Mutational analysis of a nanobody designed against a helicase helix-turn-helix domain

The target was a helicase helix-turn-helix domain-containing protein from Arachidicoccus sp. BS20, of which the sequence studied may represent a single domain.

Target sequence: MRGTVEGHLMEFVPTGEVDISVFVTENELKELEKFMKKKPELSSSQIFSSFNEKYSHTQIIAVRLWLQSRSEEEKIAALE

Starting nanobody (VHH) sequence: EVQLVESGGGLVQAGGSLRLSCVASGITSDYYFDAWYRQPPGNERDWVATIYGDITLEADSVKGRFTVSRDNAKNTLYLQMNSLEPEDTATYYCWDVIRNIWGQGTLVTVSS

Co-folded model of the target and the binder:
């Protein structure tokens, strides 16, 4: 169960021990990052609703944790 | 609306200790996902610690020296910082991860 496993792992995103690819594909990461940069103030629940529940809360939180925790160099490499 | 206010920063000698507090006001739930981040002068913001329910995690650079905790009755997040080093000098921010709300930050300066 993707959501159950991801729910146990997302807290490890800031440590670097769990790769963001566990939660999202490269295309999903790019879509979420673009949306979050455009609307940086939205809560996880608001993003969940904005995508009509396409992404789980776990996926949204994991991406937000990743964006706040990785260096600019690491983010550029992953999003290019 | 939830607001976060950090306090407890200041000037401390290397080897010393400080306890940071982050008080949340407004509506909160039983579900907590909170974090401490820090921004050293002239550098990017770095992750320090996370508390998620009963699970706490600290960055390798502070593990064993810093401890994150929460007092749910007071809606207060804590960061106990021991054995402080000059490299710990930064503005420390608390973050309500679920609601995506940041505090204003509290400055910690560690002198050698």
């Amino acid at each position: 169960m993707r959501g159950t496993v991801e729910g146990h792992l997302m807290e490890f995103v800031p440590t670097g021990e769990v790769d963001i690819s566990v939660f999202v594909t490269e295309n999903e990461l790019k879509e979420l990052e673009k949306f979050m940069k455009k609307k940086p103030e939205l809560s996880s629940s608001q993003i969940f609703s904005s995508f009509n529940e396409k992404y789980s809360h776990t996926q949204i939180i994991a991406v937000r944790l990743w964006l706040q925790s990785r260096s600019e160099e690491e983010k550029i490499a992953a999003l290019e | 609306e939830v607001q976060l206010v950090e306090s407890g920063g200041g000037l401390v000698q290397a080897g010393g200790s400080l306890r940071l507090s982050c008080v949340a006001s407004g509506i909160t739930s039983d579900y907590y996902f909170d974090a401490w981040y820090r921004q050293p002068p002239g550098n990017e913001r770095d992750w320090v610690a996370t508390i998620y329910g009963d699970i706490t995690l600290e960055a390798d650079s502070v593990k064993g020296r810093f401890t994150v905790s929460r007092d749910n009755a007071k809606n207060t997040l804590y960061l106990q910082m021991n054995s402080l080093e000059p490299e710990d000098t930064a503005t420390y921010y608390c973050w309500d991860v679920i609601r995506n709300i940041w505090g204003q930050g509290t400055l910690v300066t560690v002198s050698s």

The site comprised helical surfaces around target residues G7 to T15 and I61 to S69, together with neighbouring positions that included the stretch from P40 to S44. Numbering is sequential along each chain and follows no antibody scheme. All structures and binding effects described here were predicted by computation, and none was measured. Each variant was made from, and compared with, the best design so far, termed the baseline. Mutations always refer to the nanobody.

(1) F33->Y altered a CDR1 phenylalanine that lay against target M10, E11, I61 and L65. The mutation appeared strongly detrimental to predicted binding. No reliable binding geometry emerged. Because tyrosine differs only by a hydroxyl, this largely hydrophobic patch probably offered either no room or no partner for a polar group.

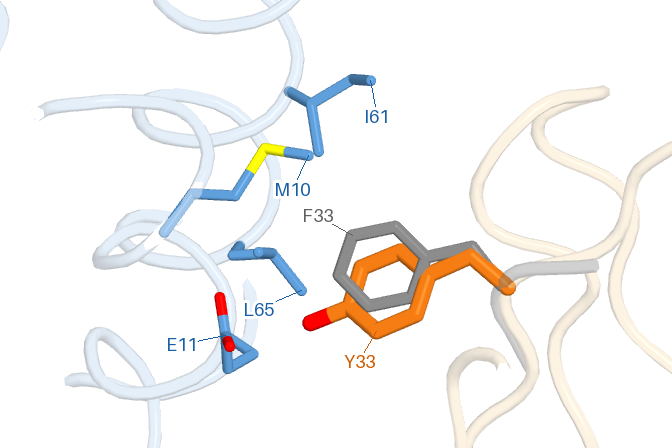
F33->Y superimposed on the baseline pose beside target M10, E11, I61 and L65, with the old side chain in gray, the new in orange and target residues in blue. These views use one predicted model apiece and draw its polar contacts as dashes; a bond that most other predictions lack is treated as absent in the text.

(2) F33->Y/Y52->I paired the same substitution with replacement of a CDR2 tyrosine that touched target M10 and E11. Under this variant, interaction with the target was predicted to be strongly disfavoured. The complex was again uncertain. F33->Y had done comparable damage alone, so the effect of isoleucine at position 52 could not be judged.

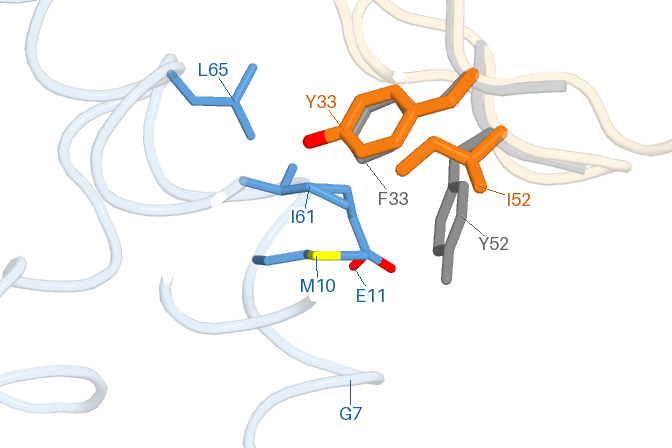
F33->Y/Y52->I superimposed on the baseline pose, with target G7, M10, E11, I61 and L65.

(3) F33->I/W95->Y changed both F33 and a CDR3 tryptophan that rested against target R64, L65 and Q68. For modelled binding, the pair was highly detrimental. The nanobody could not be placed with confidence. Both replacements were smaller and may have covered the helical surface less completely, although their effects were not separated.

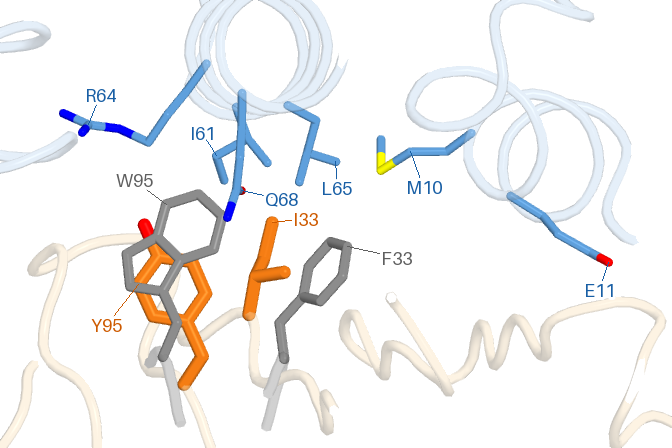
F33->I/W95->Y, with target M10, E11, I61, R64, L65 and Q68.

(4) I98->F replaced a CDR3 isoleucine whose main chain was hydrogen-bonded to target S44. The mutation appeared beneficial to predicted binding, and the variant became the baseline. F98 preserved the bonding to S44 and also reached target I61. Main-chain hydrogen bonds can survive a change of side chain, so the ring plausibly added hydrophobic contact without sacrificing the existing attachment.

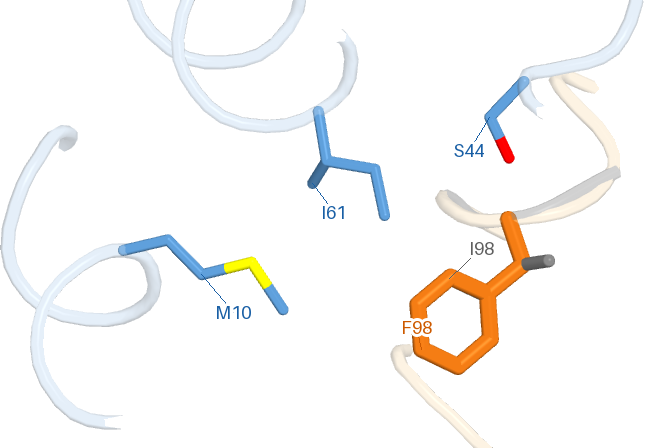
I98->F, with target M10, S44 and I61.

(5) L57->R exchanged a CDR2 leucine in contact with target E11 and F12. Interaction with the target was computed to be strongly disfavoured. R57 retained only the F12 contact and formed no salt bridge. Nanobody F33 also lost E11, while framework E44 lost its contact with target S71 and its hydrogen bond to the E72 backbone. The long, charged side chain may have fitted less well than leucine and disturbed the wider interface.

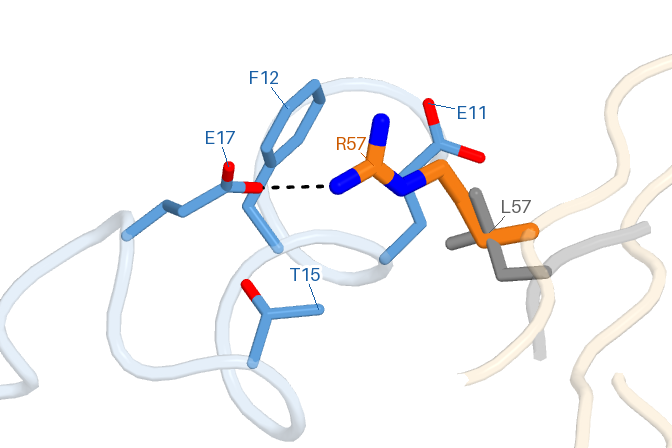
L57->R, with target E11, F12, T15 and E17.

(6) I55->R/R99->L altered a CDR2 isoleucine that only grazed target E11 and a CDR3 arginine equally marginal to target S43. For predicted binding, the combination was beneficial, and both mutations were carried into the new baseline. R55 lay against E11 and formed a salt bridge with it, whereas L99 remained peripheral. The charge pair was the likelier source of the gain, but this variant alone could not establish that.

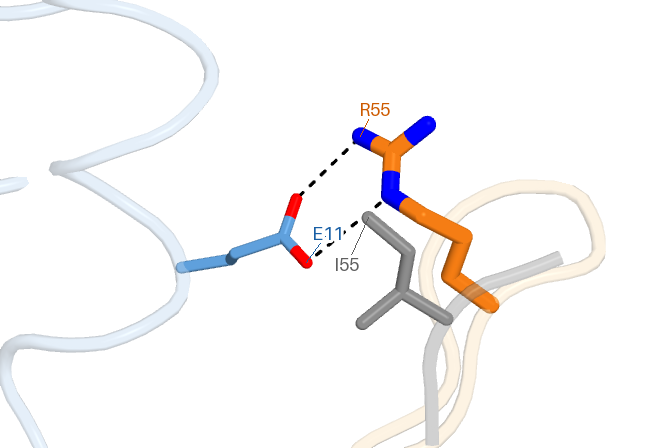
I55->R, with target E11.

(7) L57->V/L99->Y shortened the leucine beside target E11 and F12 and placed a ring at the position skirting target S43. The pair appeared strongly detrimental to modelled binding. V57 kept both partners, Y99 stayed marginal, and nanobody F98 gained contact with target S44. However, nanobody E44 lost its interactions with target S71 and E72. The local contacts did not explain the decline, and neither mutation could be singled out.

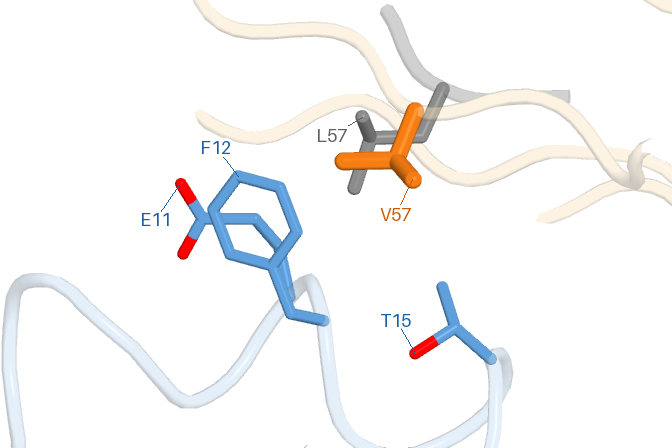
L57->V, with target E11, F12 and T15.

(8) R55->V removed the arginine that formed the salt bridge with target E11. Under this variant, interaction was predicted to be disfavoured. Valine scarcely reached E11, much like the original isoleucine. This isolated change supported the inference that the length and positive charge of R55 had contributed to the gain in variant 6.

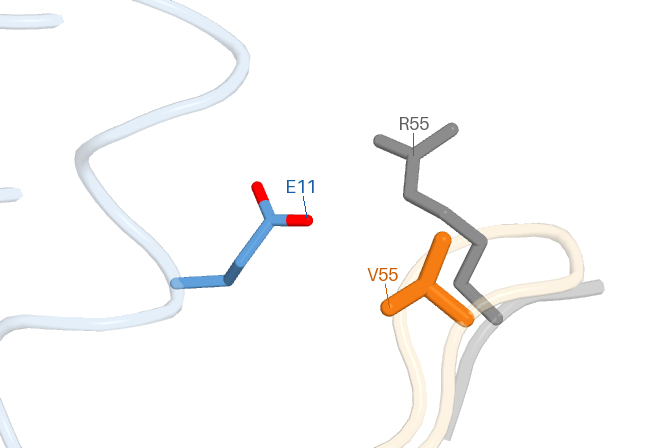
R55->V, with target E11.

(9) L99->G/N100->P changed adjacent CDR3 residues, the first hardly touching target S43 and the second contacting target R64 and hydrogen-bonding to the backbone of P40 and L42. For computed binding, the pair was severely detrimental. No dependable complex was obtained. Proline cannot donate hydrogen bonds and restricts the main chain, while glycine loosens it, so either lost bonding or an altered loop shape could have been responsible.

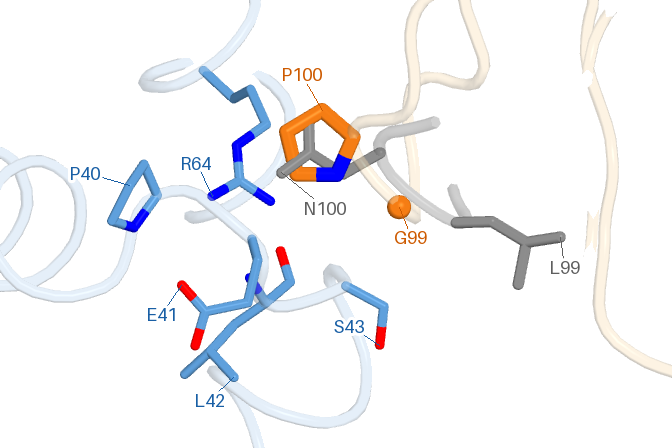
L99->G/N100->P superimposed on the baseline pose, with target P40, E41, L42, S43 and R64.

(10) D30->S/F98->L replaced a CDR1 aspartate with no stable target contact and the phenylalanine that engaged target S44 and I61. The combination appeared highly detrimental to predicted binding. S30 likewise made no steady contact, and L98 kept I61 and its main-chain pairing with S44, though it lost its other hydrogen bond to that serine. The nanobody shifted, with its F33 leaving target M10, E11 and I61 and its framework W47 gaining target V13. Displacement of F33 probably mattered, but which mutation caused it was unclear.

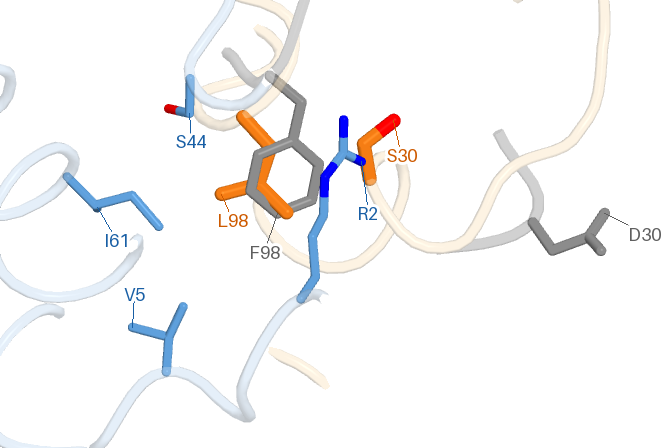
D30->S/F98->L, with target R2, V5, S44 and I61.

(11) L57->R/F98->L combined substitutions at the leucine next to target E11 and F12 and the phenylalanine next to target S44 and I61. Interaction with the target was modelled as strongly disfavoured. L98 kept the contacts of F98. R57 touched both former partners and formed a salt bridge with E11, and nanobody R55 gained a hydrogen bond to target H8. Yet, as in variant 5, nanobody F33 lost E11 and nanobody E44 lost its bond to target E72. The new polar contacts apparently could not offset the disturbance that accompanied R57.

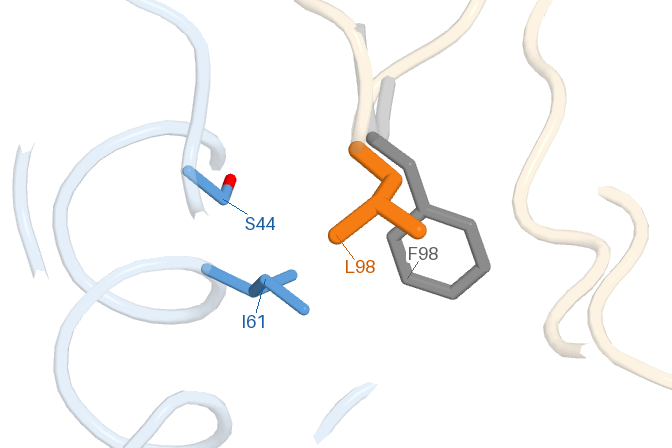
F98->L, with target S44 and I61.

(12) R55->L/L99->W replaced the arginine paired with target E11 and enlarged the residue at the fringe of target S43. For predicted binding, the pair was strongly detrimental. L55 touched target H8 instead of E11, W99 still made little contact, and nanobody E44 lost target S71. Removal of the salt bridge probably contributed, as in variant 8, while the larger decline could have reflected either leucine or the bulky tryptophan.

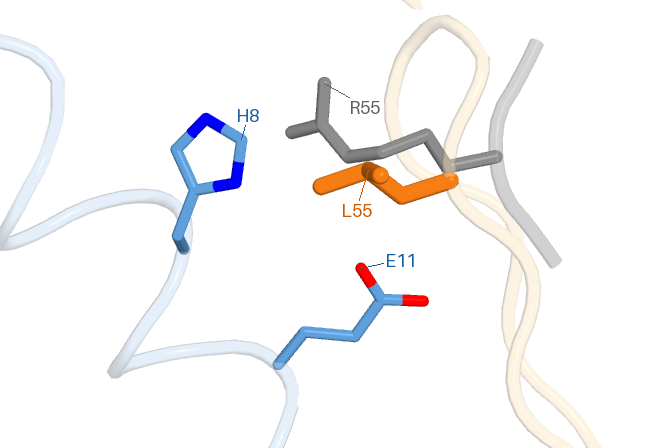
R55->L, with target H8 and E11.

(13) L57->D/F98->Y put an acid in place of the leucine contacting target E11 and F12, and added a hydroxyl to the ring beside target S44 and I61. The pair appeared severely detrimental to computed binding. The placement of the nanobody became unreliable. Aspartate would be expected to repel E11 and to cover F12 poorly, but a contribution from Y98 could not be excluded.

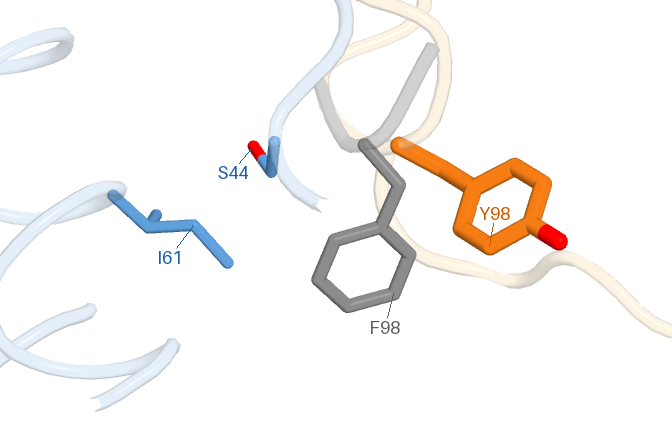
F98->Y superimposed on the baseline pose, with target S44 and I61.

(14) F33->G deleted the side chain that spanned target M10, E11, I61 and L65. Under this variant, interaction was predicted to be greatly disfavoured. No credible arrangement of the complex was found. Glycine presumably left the patch uncovered and made CDR1 more flexible. Together with the tyrosine result, this suggested a need for a side chain that was both large and nonpolar.

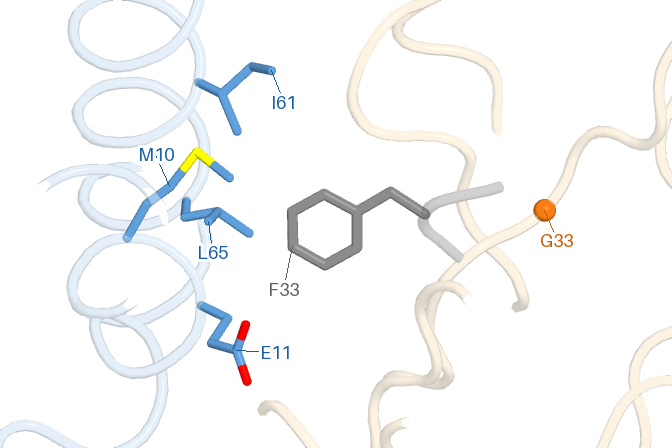
F33->G superimposed on the baseline pose, with target M10, E11, I61 and L65.

(15) N100->K exchanged the asparagine that touched target R64 and bonded to the backbone of target P40 and L42. For modelled binding, the mutation was highly detrimental. The structure of the complex was left in doubt. Lysine was probably too long to reproduce the hydrogen bonds of the short amide and would have brought positive charge near R64. Loss of the same bonds could also have accounted for variant 9.

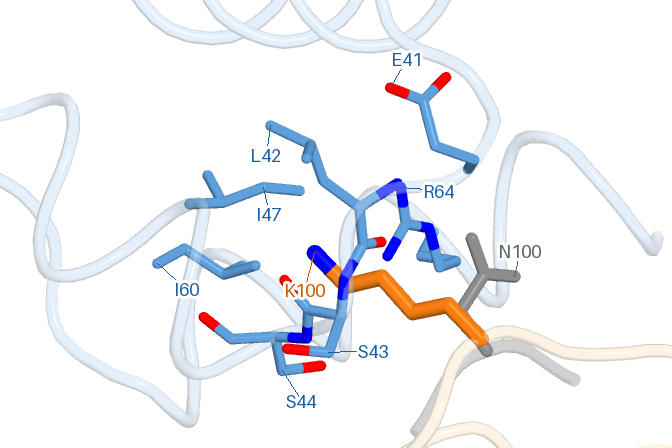
N100->K superimposed on the baseline pose, with target E41, L42, S43, S44, I47, I60 and R64.

(16) F98->L alone replaced the ring that touched target I61, at the position hydrogen-bonded to target S44. The mutation appeared essentially inconsequential for predicted binding, and the baseline kept F98. Leucine maintained the I61 contact and the main-chain pairing with S44, although the other bond to S44 was absent. Hydrophobic reach therefore seemed to matter more than aromaticity. The declines in variants 10 and 11 probably depended on D30->S and L57->R, respectively, alone or in combination with L98.

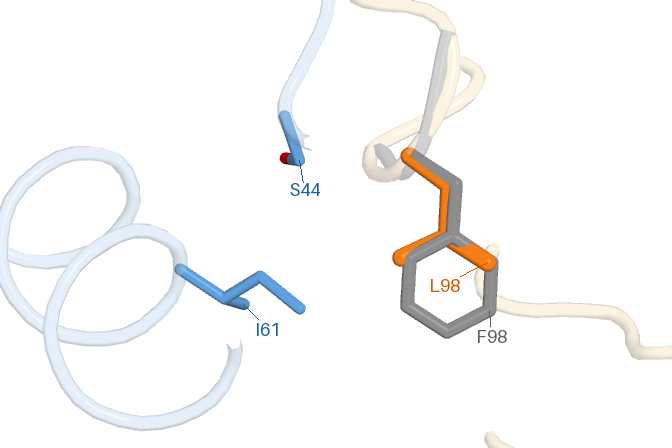
F98->L, with target S44 and I61.

(17) T28->I changed a CDR1 threonine that had no persistent contact with the target. Interaction was predicted to be largely unaffected, and the mutation was not retained. Isoleucine also stayed clear of the target, which probably explained the tolerance.

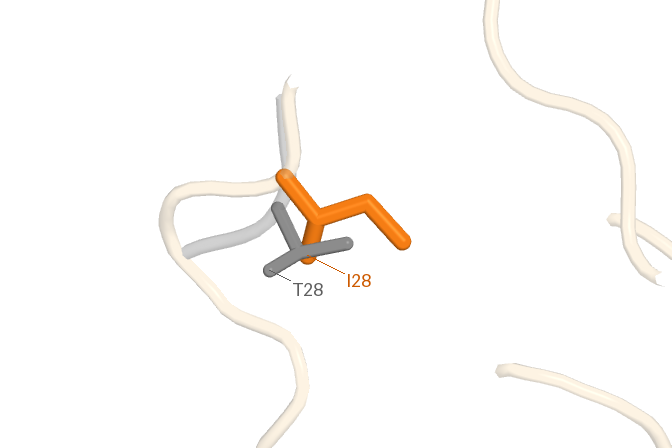
T28->I, with no target residue close enough to be drawn.

The best design overall was variant 6, which carried I55->R/I98->F/R99->L relative to the start. It was predicted to bind far better than the starting nanobody, and its interface was modelled with confidence.

Final sequence: EVQLVESGGGLVQAGGSLRLSCVASGITSDYYFDAWYRQPPGNERDWVATIYGDRTLEADSVKGRFTVSRDNAKNTLYLQMNSLEPEDTATYYCWDVFLNIWGQGTLVTVSS

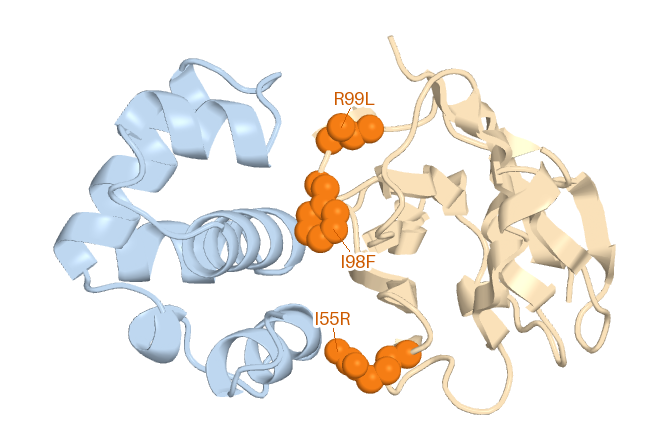
The whole final complex, with the target in pale blue, the nanobody in pale orange and side chains differing from the start as orange spheres.

The predictions favoured a binder that covered the hydrophobic surface of the target and met its polar groups at specific positions. On the nanobody, this meant phenylalanine at 33 against target M10, E11, I61 and L65, arginine at 55 to pair with target E11, and leucine at 57 beside target E11 and F12. Position 98 suited phenylalanine or leucine, reaching target I61 while its main chain bonded to target S44. Position 100 suited asparagine, with its short amide available to the backbone of target P40 and L42.

The rest of the modelled interface came from residues never varied alone. Nanobody Y52 met target M10 and E11, W95 met R64, L65 and Q68, and V97 met L65. In the framework, Y37 and W102 contacted target Q68, Y37 bonded to S69, W47 covered P14 and T15, and E44 engaged S71 and E72. Like charges remained close between nanobody E44 and target E72, and between nanobody D60 and target E17, and the value of relieving them was not tested.

The predictions argued against a hydroxyl or a smaller side chain at nanobody position 33, aliphatic residues at 55, charge at 57 even where it could form a salt bridge, and lysine at 100. Proline at 100, serine at 30, valine at 57, and glycine or aromatic residues at 99 warranted caution, although each had been tried only alongside another mutation.